Engineer: The target is acylphosphatase, with the sequence MREMAAIVRGRVQGVWFRGWTRETARAIGATGWVRNLPDGTVEILAHGTDAQLDQLEAALWQGPPLARVTAIESRRADTDAPLPDFSVRR

The starting nanobody, numbered sequentially along its chain, is QVQLQESGGGLVQAGGSLRLSCAASGTVPGFLYAGWYRQAPGKERELVASIASSGHTYYADSVKGRFTISRDNAKNTVYLQMNSLKPEDTAVYYCAVVVKLGLRPGLPEIYWGQGTQVTVSS

A model of the two together, with the target as the first chain:
Amino acid sequence: MREMAAIVRGRVQGVWFRGWTRETARAIGATGWVRNLPDGTVEILAHGTDAQLDQLEAALWQGPPLARVTAIESRRADTDAPLPDFSVRR
Amino acid sequence: QVQLQESGGGLVQAGGSLRLSCAASGTVPGFLYAGWYRQAPGKERELVASIASSGHTYYADSVKGRFTISRDNAKNTVYLQMNSLKPEDTAVYYCAVVVKLGLRPGLPEIYWGQGTQVTVSS
């Protein structure tokens, strides 16, 4: 299992981006969480296979209707303790 | 493929009400998210209200307390009840839905309606 940590920049708060991410991750079968950061970005921690994480990252570039993603900074590492579900955090 | 048809727009006096409908046709495995958006002349399209498959709703501050979004899954239809309408609500209203394709690989897809005009006279 792989872990992806990502920061998404752009018009990504106030456009249902966290909901999009949760529903998209659940459809792909990835687990983890998403939250808004005070600087206007969105932070994601995701667990899955590399194929699942590739699919999630591609979907994050698209986003929900009217989101505008300008940058994604991401990194991956191995994990032996993947999270059991995908949630929105505070 | 999903096709969306908005209806229910028209001309209404300030303080009046309208109910918009967005009917989805074609083979739709289910809604993940549906939203109503609007675009006034000279402005960018903005989110007005949305409803997720979980039942969670969102409303823009400008319409909170006046507009209500709802969904009838059996009819594949999303509604926007608009009460206490103001001239500032004048816009073309669009629905958008995000759907899950039932099989792998299943990225969500976004579909847009063609729009329905709402005009609120003073």

Analyst: Every structure and outcome here is a computed prediction, and none rests on a binding measurement.

Engineer: What does Pro105Ala+Pro108Glu, in the binder's CDR3, do?

Analyst: Predicted affinity falls sharply. Binder Pro105 has no stable contact, but Pro108 rests against Trp20 and Thr24 on a target helix. The mutant cannot be placed reliably on the target. A charge beside that tryptophan may be unwelcome, or losing two prolines may loosen the loop.

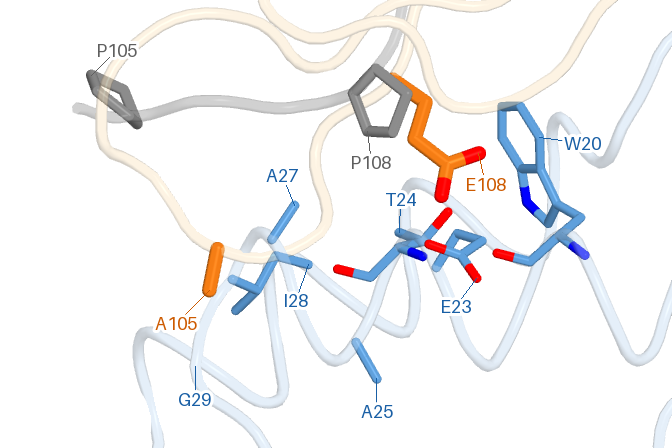
Pro105Ala+Pro108Glu overlaid on the parent's pose near target Trp20, Glu23 and Thr24, with old side chains gray, new ones orange and target residues blue. In every panel, a dashed line is a polar contact in that particular model; the text follows the consensus of the predictions, so the two can differ.

Engineer: And Pro108Ile by itself?

Analyst: It is expected to be a much weaker binder, with no dependable docking. Isoleucine is nonpolar, so greasiness alone does not replace the proline against target Trp20 and Thr24. In this parent sequence, the ring may help hold CDR3 in shape.

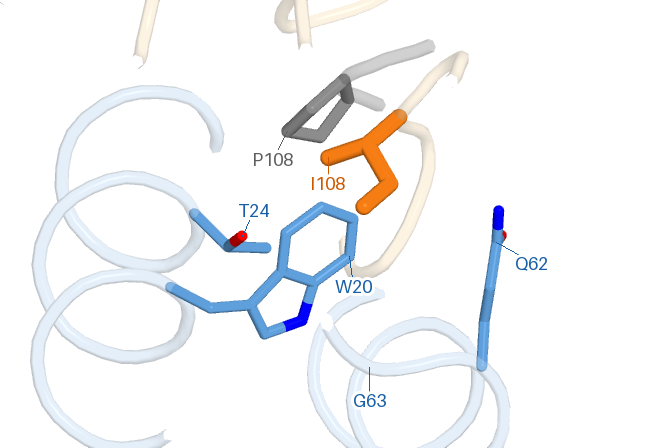
Pro108Ile overlaid on the parent's pose, with target Trp20, Thr24, Gln62 and Gly63.

Engineer: How about Pro105Leu+Leu107Tyr in the same loop?

Analyst: Predicted binding is far weaker. Binder Leu107 originally touches target Ile28, while Pro105 has no lasting partner. Tyrosine may be too bulky there, but the mutant's position is too uncertain to tell, and either mutation could be responsible.

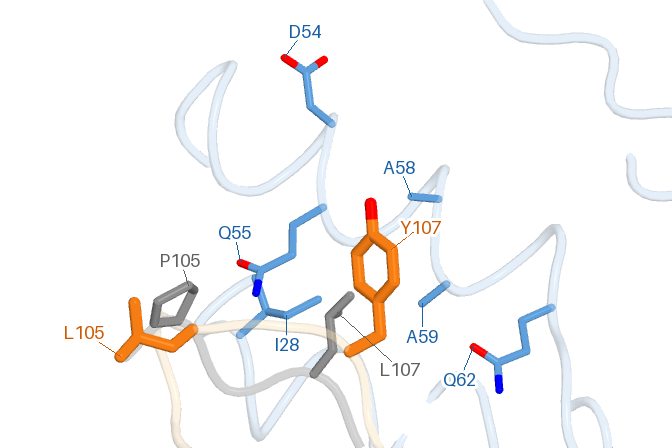
Pro105Leu+Leu107Tyr overlaid on the parent's pose, with target Ile28, Gln55, Ala58 and Ala59.

Engineer: What happens with Ile110Asn, further along CDR3?

Analyst: This is predicted to strengthen binding, and it becomes the parent sequence. Binder Ile110 lies against target Trp20, Pro64 and Pro65. Asparagine gives up the tryptophan, keeps both prolines and hydrogen bonds to the backbone of target Gly63. A small amide probably suits this loop because it can pair with an exposed backbone group.

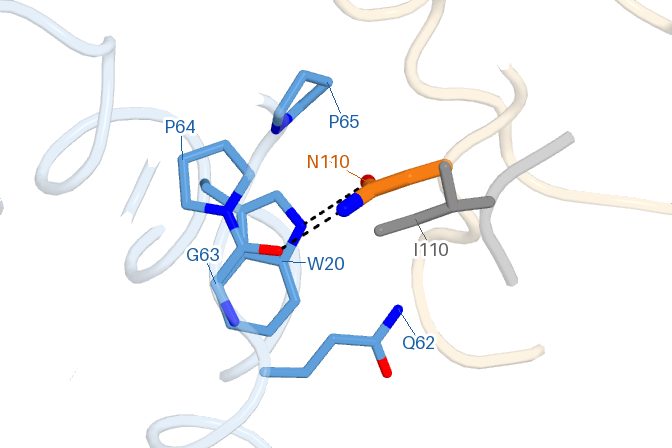
Ile110Asn beside target Trp20, Gly63, Pro64 and Pro65.

Engineer: What about Val99Arg+Gly106Asn+Pro108Lys, all in CDR3?

Analyst: The mutant ranks far lower, and no convincing complex emerges. In the parent, binder Val99 has no stable contact, Gly106 only grazes target Ala27, and Pro108 meets Trp20 and Thr24. A charge on that largely nonpolar patch is a plausible problem, though the three mutations cannot be separated.

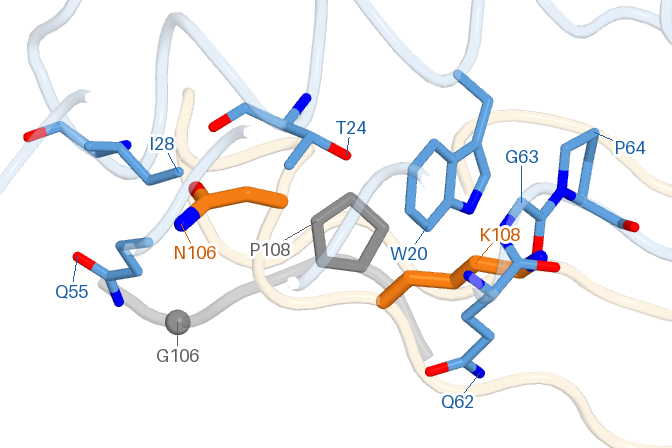
Pro108Lys and Gly106Asn overlaid on the parent's pose, with target Trp20, Thr24, Ile28 and Gln55.

Engineer: Over in CDR1, what does Tyr33Leu do?

Analyst: It is predicted to weaken binding greatly. Binder Tyr33 leans on Trp16 in a target loop, and with leucine the nanobody finds no settled position. Leucine's shape may fail to reproduce the fit between the two rings.

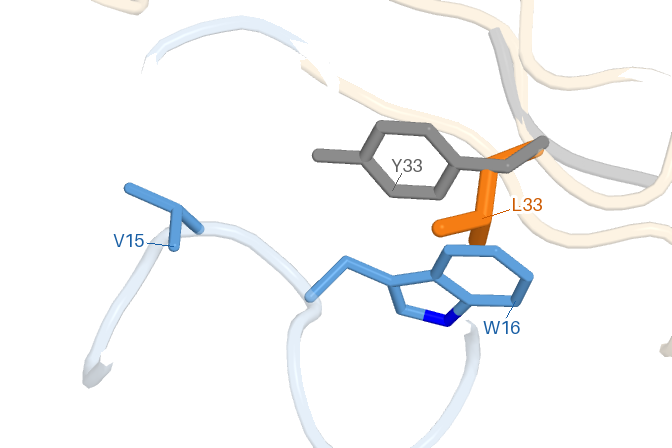
Tyr33Leu overlaid on the parent's pose, with target Val15 and Trp16.

Engineer: And Ser54Asp in CDR2?

Analyst: Predicted affinity rises, so Asp54 joins the parent sequence. Neither serine nor aspartate holds a steady contact with the target at this stage, so contacts do not explain the gain. Longer-range attraction to the target's arginines is one possibility.

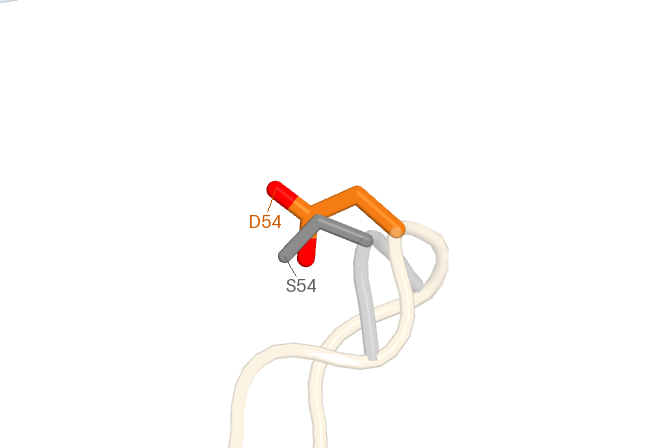
Ser54Asp, with no target residue near enough to be drawn.

Engineer: How does Leu32Met+Pro108Ile fare, pairing CDR1 with CDR3?

Analyst: Predicted binding is much weaker. Binder Met32 touches target Glu23 just as leucine does. Pro108 reaches both Glu23 and Thr24 in this parent, whereas isoleucine keeps only Thr24. Target Ile28 also trades binder Leu107 for Pro105. That suggests a disturbed CDR3, consistent with the result for Pro108Ile alone.

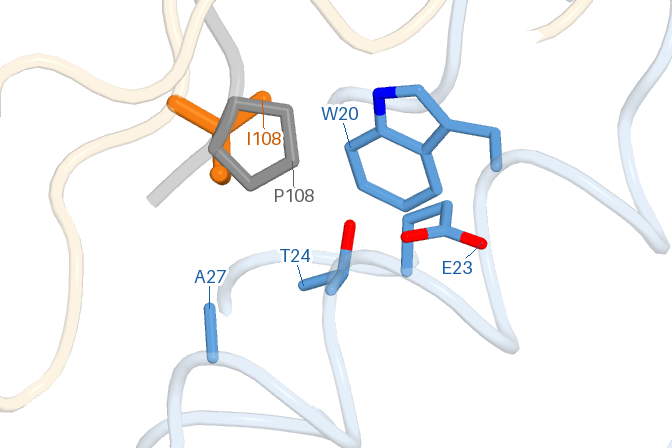
Pro108Ile beside target Trp20, Glu23, Thr24 and Ala27.

Engineer: What about Tyr33Val+Asn110Asp?

Analyst: Predicted affinity drops steeply, with no trustworthy model of the complex. Valine may be too short to replace binder Tyr33 against target Trp16. Aspartate has asparagine's shape but lacks its hydrogen bond donor, so it could lose the link to the target's Gly63 backbone while bringing charge beside Pro64 and Pro65.

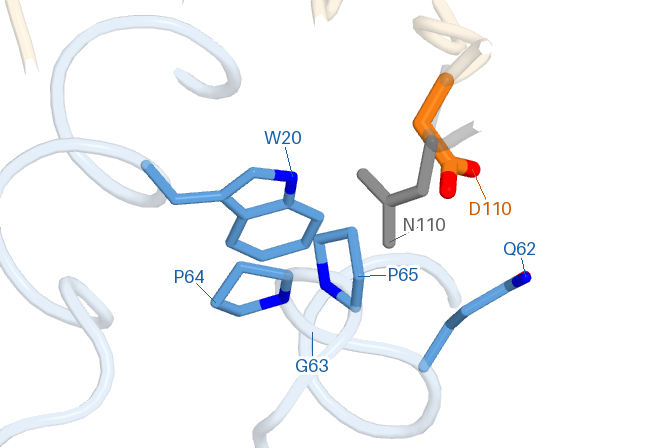
Asn110Asp beside target Trp20, Gly63, Pro64 and Pro65.

Engineer: What comes of Tyr33Glu+Val98Thr+Pro105Val, across CDR1 and CDR3?

Analyst: This mutant is expected to be a far weaker binder. Binder Glu33 still touches target Trp16, and position 105 remains free. Val98 contacts target Trp16, Trp20 and Pro65, while threonine keeps only Trp20 and hydrogen bonds to it.

The nanobody shifts, bringing its Ser50 to target Trp16 and its Ala52 and Ser53 to Glu23, but breaking the contacts of its Leu32 with Glu23 and Leu107 with Ile28. I suspect the charge against Trp16, though nothing isolates it.

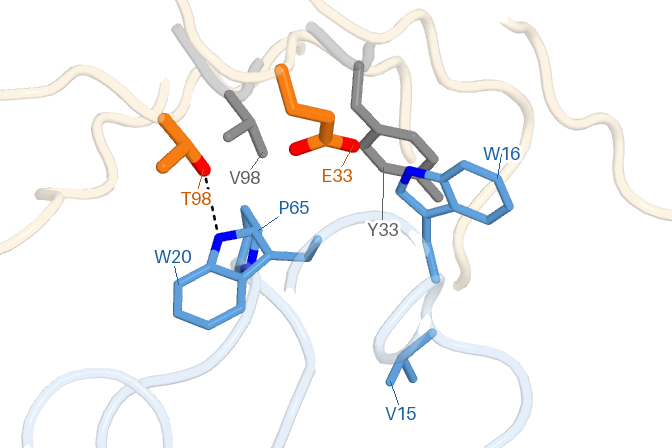
Val98Thr and Tyr33Glu with target Val15, Trp16, Trp20 and Pro65.

Engineer: And Leu32Ile+Ala52Gly, in CDR1 and CDR2?

Analyst: It ranks lower. Binder Ile32 preserves the contact with target Glu23, but glycine lacks the methyl group that Ala52 sets against target Trp16. Framework Arg45 gains a backbone hydrogen bond with target Arg11, which apparently does not compensate. Even a small contact with Trp16 may matter.

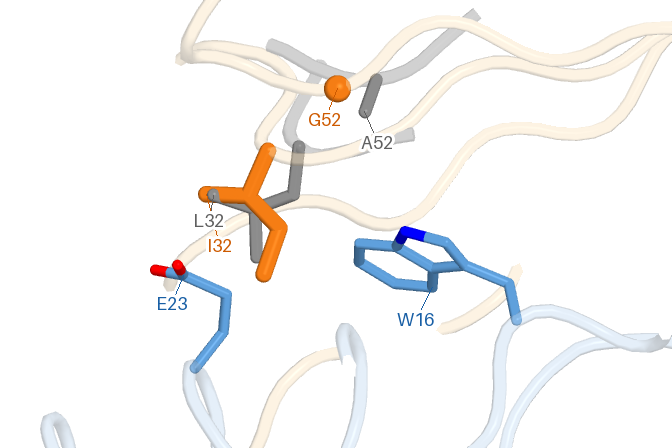
Leu32Ile+Ala52Gly with target Trp16 and Glu23.

Engineer: What does Tyr33Ile+Ala34Met+Gly106Thr do?

Analyst: Predicted binding is stronger, and all three enter the parent sequence. Where binder Tyr33 meets only target Trp16, isoleucine reaches Trp16, Trp20 and Glu23. Position 34 has no stable contact before or after, and Thr106 loses glycine's faint touch on target Ala27.

The nanobody repositions, with its Leu47 gaining target Val15, Ser50 gaining Trp16 and Ala52 gaining Glu23. Its Leu32, Ala96 and Leu107 let go of target Glu23, Pro65 and Ile28, respectively. Isoleucine seems to fit the new arrangement, but given the Tyr33Leu result, its branching or the accompanying mutations may be essential.

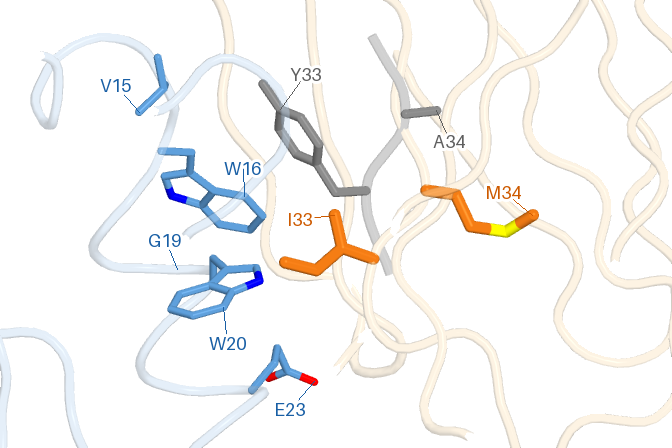
Tyr33Ile and Ala34Met with target Val15, Trp16, Trp20 and Glu23.

Engineer: How about Tyr58Trp in CDR2 with two CDR3 mutations, making Tyr58Trp+Leu107Val+Asn110Arg?

Analyst: The combination is predicted to weaken binding severely and yields no reliable placement. In the parent, binder Tyr58 touches target Trp16, Leu107 lies along target Ala58 and Ala59, and Asn110 contacts Pro65. The larger ring and long arginine could crowd their sites, while valine could fall short of its own.

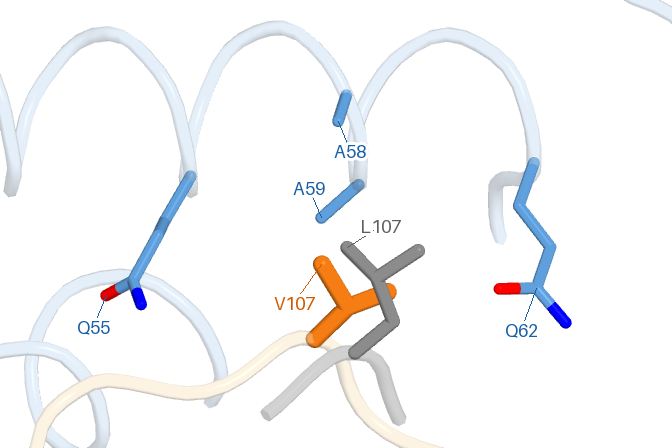
Leu107Val overlaid on the parent's pose, with target Gln55, Ala58, Ala59 and Gln62.

Engineer: What happens with Pro105Val+Pro108Ile?

Analyst: The mutant is expected to be a stronger binder and becomes the parent sequence. Binder Ile108 keeps proline's contacts with target Trp20 and Thr24 and its backbone hydrogen bond to Gln62. Val105 nestles against target Gln55, and the backbone hydrogen bond to that residue passes from position 105 to Thr106, which also gains target Ile28.

Binder Asn110 regains its bond to the Gly63 backbone, although Leu107 leaves target Ala58 and Ala59, and Ala52 leaves Trp16. Pro108Ile ranks far lower in earlier parents, so its value probably depends on the shifted pose or on Val105.

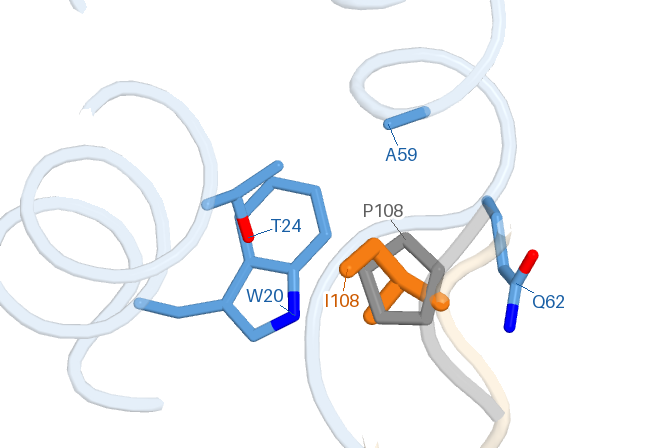
Pro108Ile with target Trp20, Thr24, Ala59 and Gln62.

Engineer: And lengthening two CDR3 side chains with Val105Leu+Thr106Gln?

Analyst: Predicted affinity falls. Binder Leu105 loses valine's contact with target Gln55. Gln106 touches target Ile28 and Gln55 but lacks threonine's backbone hydrogen bond, and Ile108 slips off target Trp20. The compact, beta-branched pair may seat the loop better.

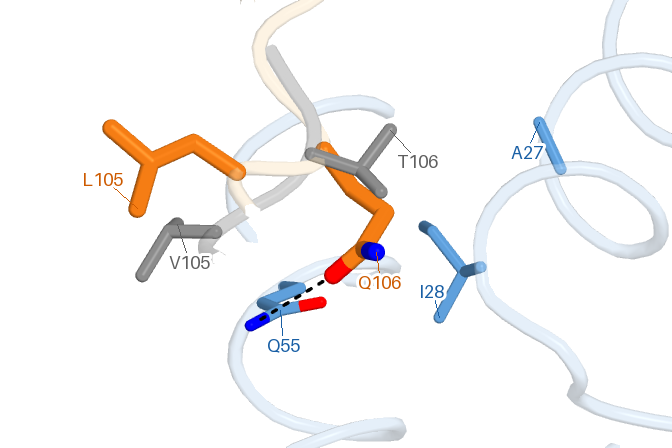
Val105Leu+Thr106Gln with target Ala27, Ile28 and Gln55.

Engineer: What about Ile33His+Ile108Leu?

Analyst: It ranks much lower, and its position on the target is unresolved. Both binder isoleucines touch target Trp20, with Ile33 also meeting Trp16 and Glu23, and Ile108 meeting Thr24 and Gln62. A polar ring and a differently branched chain may disturb the fit around that tryptophan, though either could dominate.

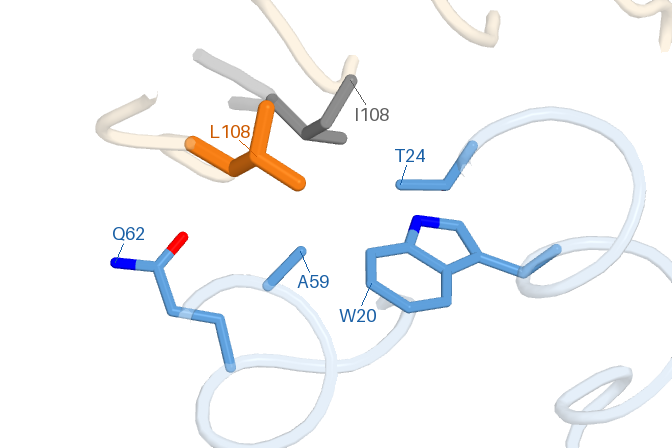
Ile108Leu with target Trp20, Thr24, Ala59 and Gln62.

Engineer: How does His56Tyr+Lys100Glu+Ile108Tyr, spanning CDR2 and CDR3, compare?

Analyst: Predicted binding is far weaker. Binder Tyr56 keeps histidine's contact with target Trp16 and adds Arg22 and Val88, and Leu47 also gains Trp16. Glu100 loses lysine's light brush with target Ala27, while Tyr108 retains isoleucine's partners.

However, binder Val105 and Thr106 lose their links to target Gln55, and Asn110 loses its bond to Gly63. The extra bulk or reversed charge may displace CDR3, at a cost the new contacts do not repay.

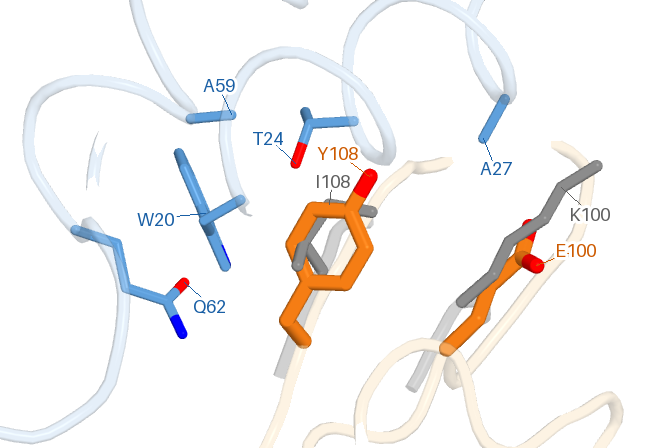
Ile108Tyr and Lys100Glu with target Trp20, Thr24, Ala27 and Gln62.

Engineer: What does Val98Thr+Leu103Gly do in CDR3?

Analyst: Predicted affinity rises, and both mutations are carried forward. Binder Val98 touches target Trp20 and Pro65. The similarly sized threonine gives up Pro65 but stays against Trp20 and hydrogen bonds to it. Position 103 has no stable contact either way. The bond may help, although glycine could contribute through loop shape, and the same bond does not rescue the mutant containing Tyr33Glu.

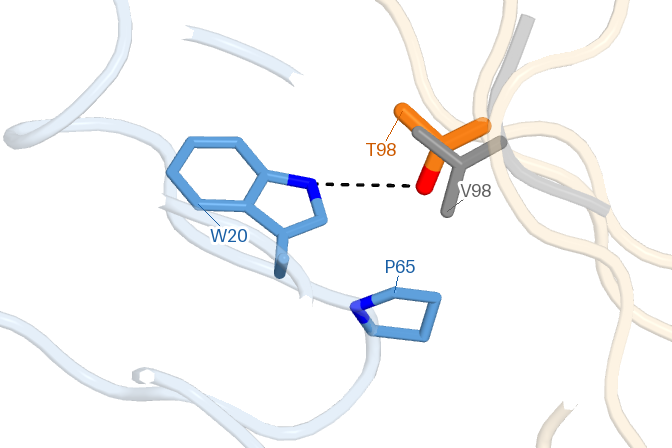
Val98Thr with target Trp20 and Pro65.

Engineer: And Arg104His, also in CDR3?

Analyst: Predicted binding is essentially unchanged, so the parent sequence keeps arginine. Neither side chain engages the target consistently, which may be why the swap matters little.

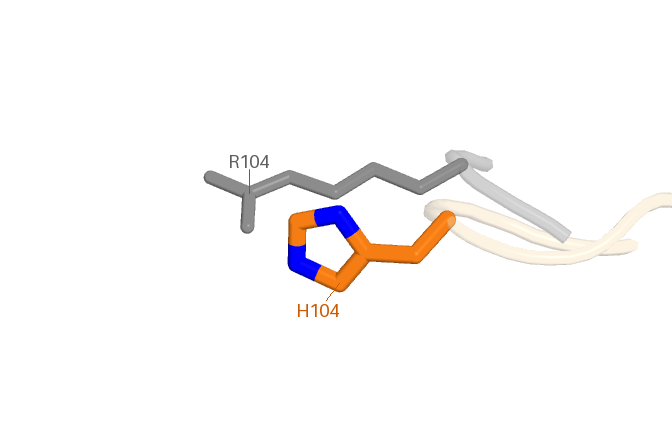
Arg104His, with no target residue close enough to be drawn.

Engineer: Which design ranks highest overall?

Analyst: The one combining Tyr33Ile+Ala34Met+Ser54Asp+Val98Thr+Leu103Gly+Pro105Val+Gly106Thr+Pro108Ile+Ile110Asn. It is expected to be a much stronger binder than the starting nanobody, and its interface is modelled with confidence. Its sequence is QVQLQESGGGLVQAGGSLRLSCAASGTVPGFLIMGWYRQAPGKERELVASIASDGHTYYADSVKGRFTISRDNAKNTVYLQMNSLKPEDTAVYYCAVTVKLGGRVTLIENYWGQGTQVTVSS

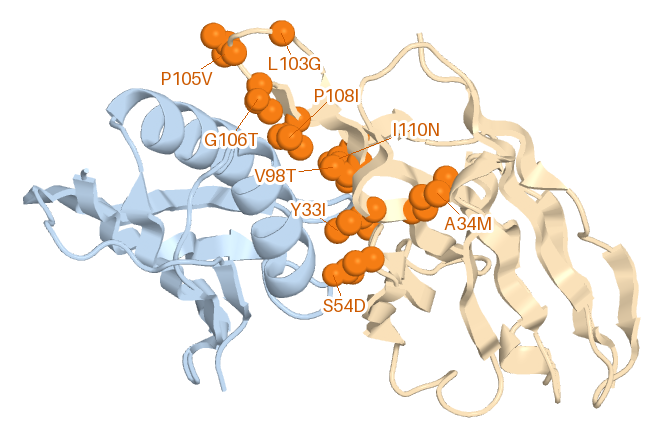
The whole final complex, with the target pale blue, the binder pale orange and side chains that differ from the start as orange spheres.

Engineer: What does this target want from a binder?

Analyst: The predictions favor close, uncharged contacts around target Trp16 and Trp20. Binder Ile33 spans both, with Ser50, Ala52, His56 and Tyr58 surrounding Trp16. Against Trp20, they favor nonpolar Ile108 and the small, hydrogen-bonding Thr98. Compact Val105 and Thr106 meet target Gln55 and Ile28, and the neutral amide of Asn110 pairs with the Gly63 backbone.

The binder's framework contributes throughout, with Tyr37 and Trp112 against target Pro65 and Leu66, Arg45 against Leu66, and Glu44 in a salt bridge with Arg11. In the final model, binder Ser53 hydrogen bonds to target Glu23, and Asp54 forms salt bridges with Arg22 and Arg26, despite lying near the like-charged Glu23.

The predictions argue against charges at binder positions 33, 108 and 110, glycine at 52, and longer side chains at 105 and 106, though that evidence comes from combined mutations. They also caution against treating similar nonpolar residues as interchangeable, or judging one apart from its neighbors: isoleucine at 108 is favored only in the repositioned nanobody, alongside Val105.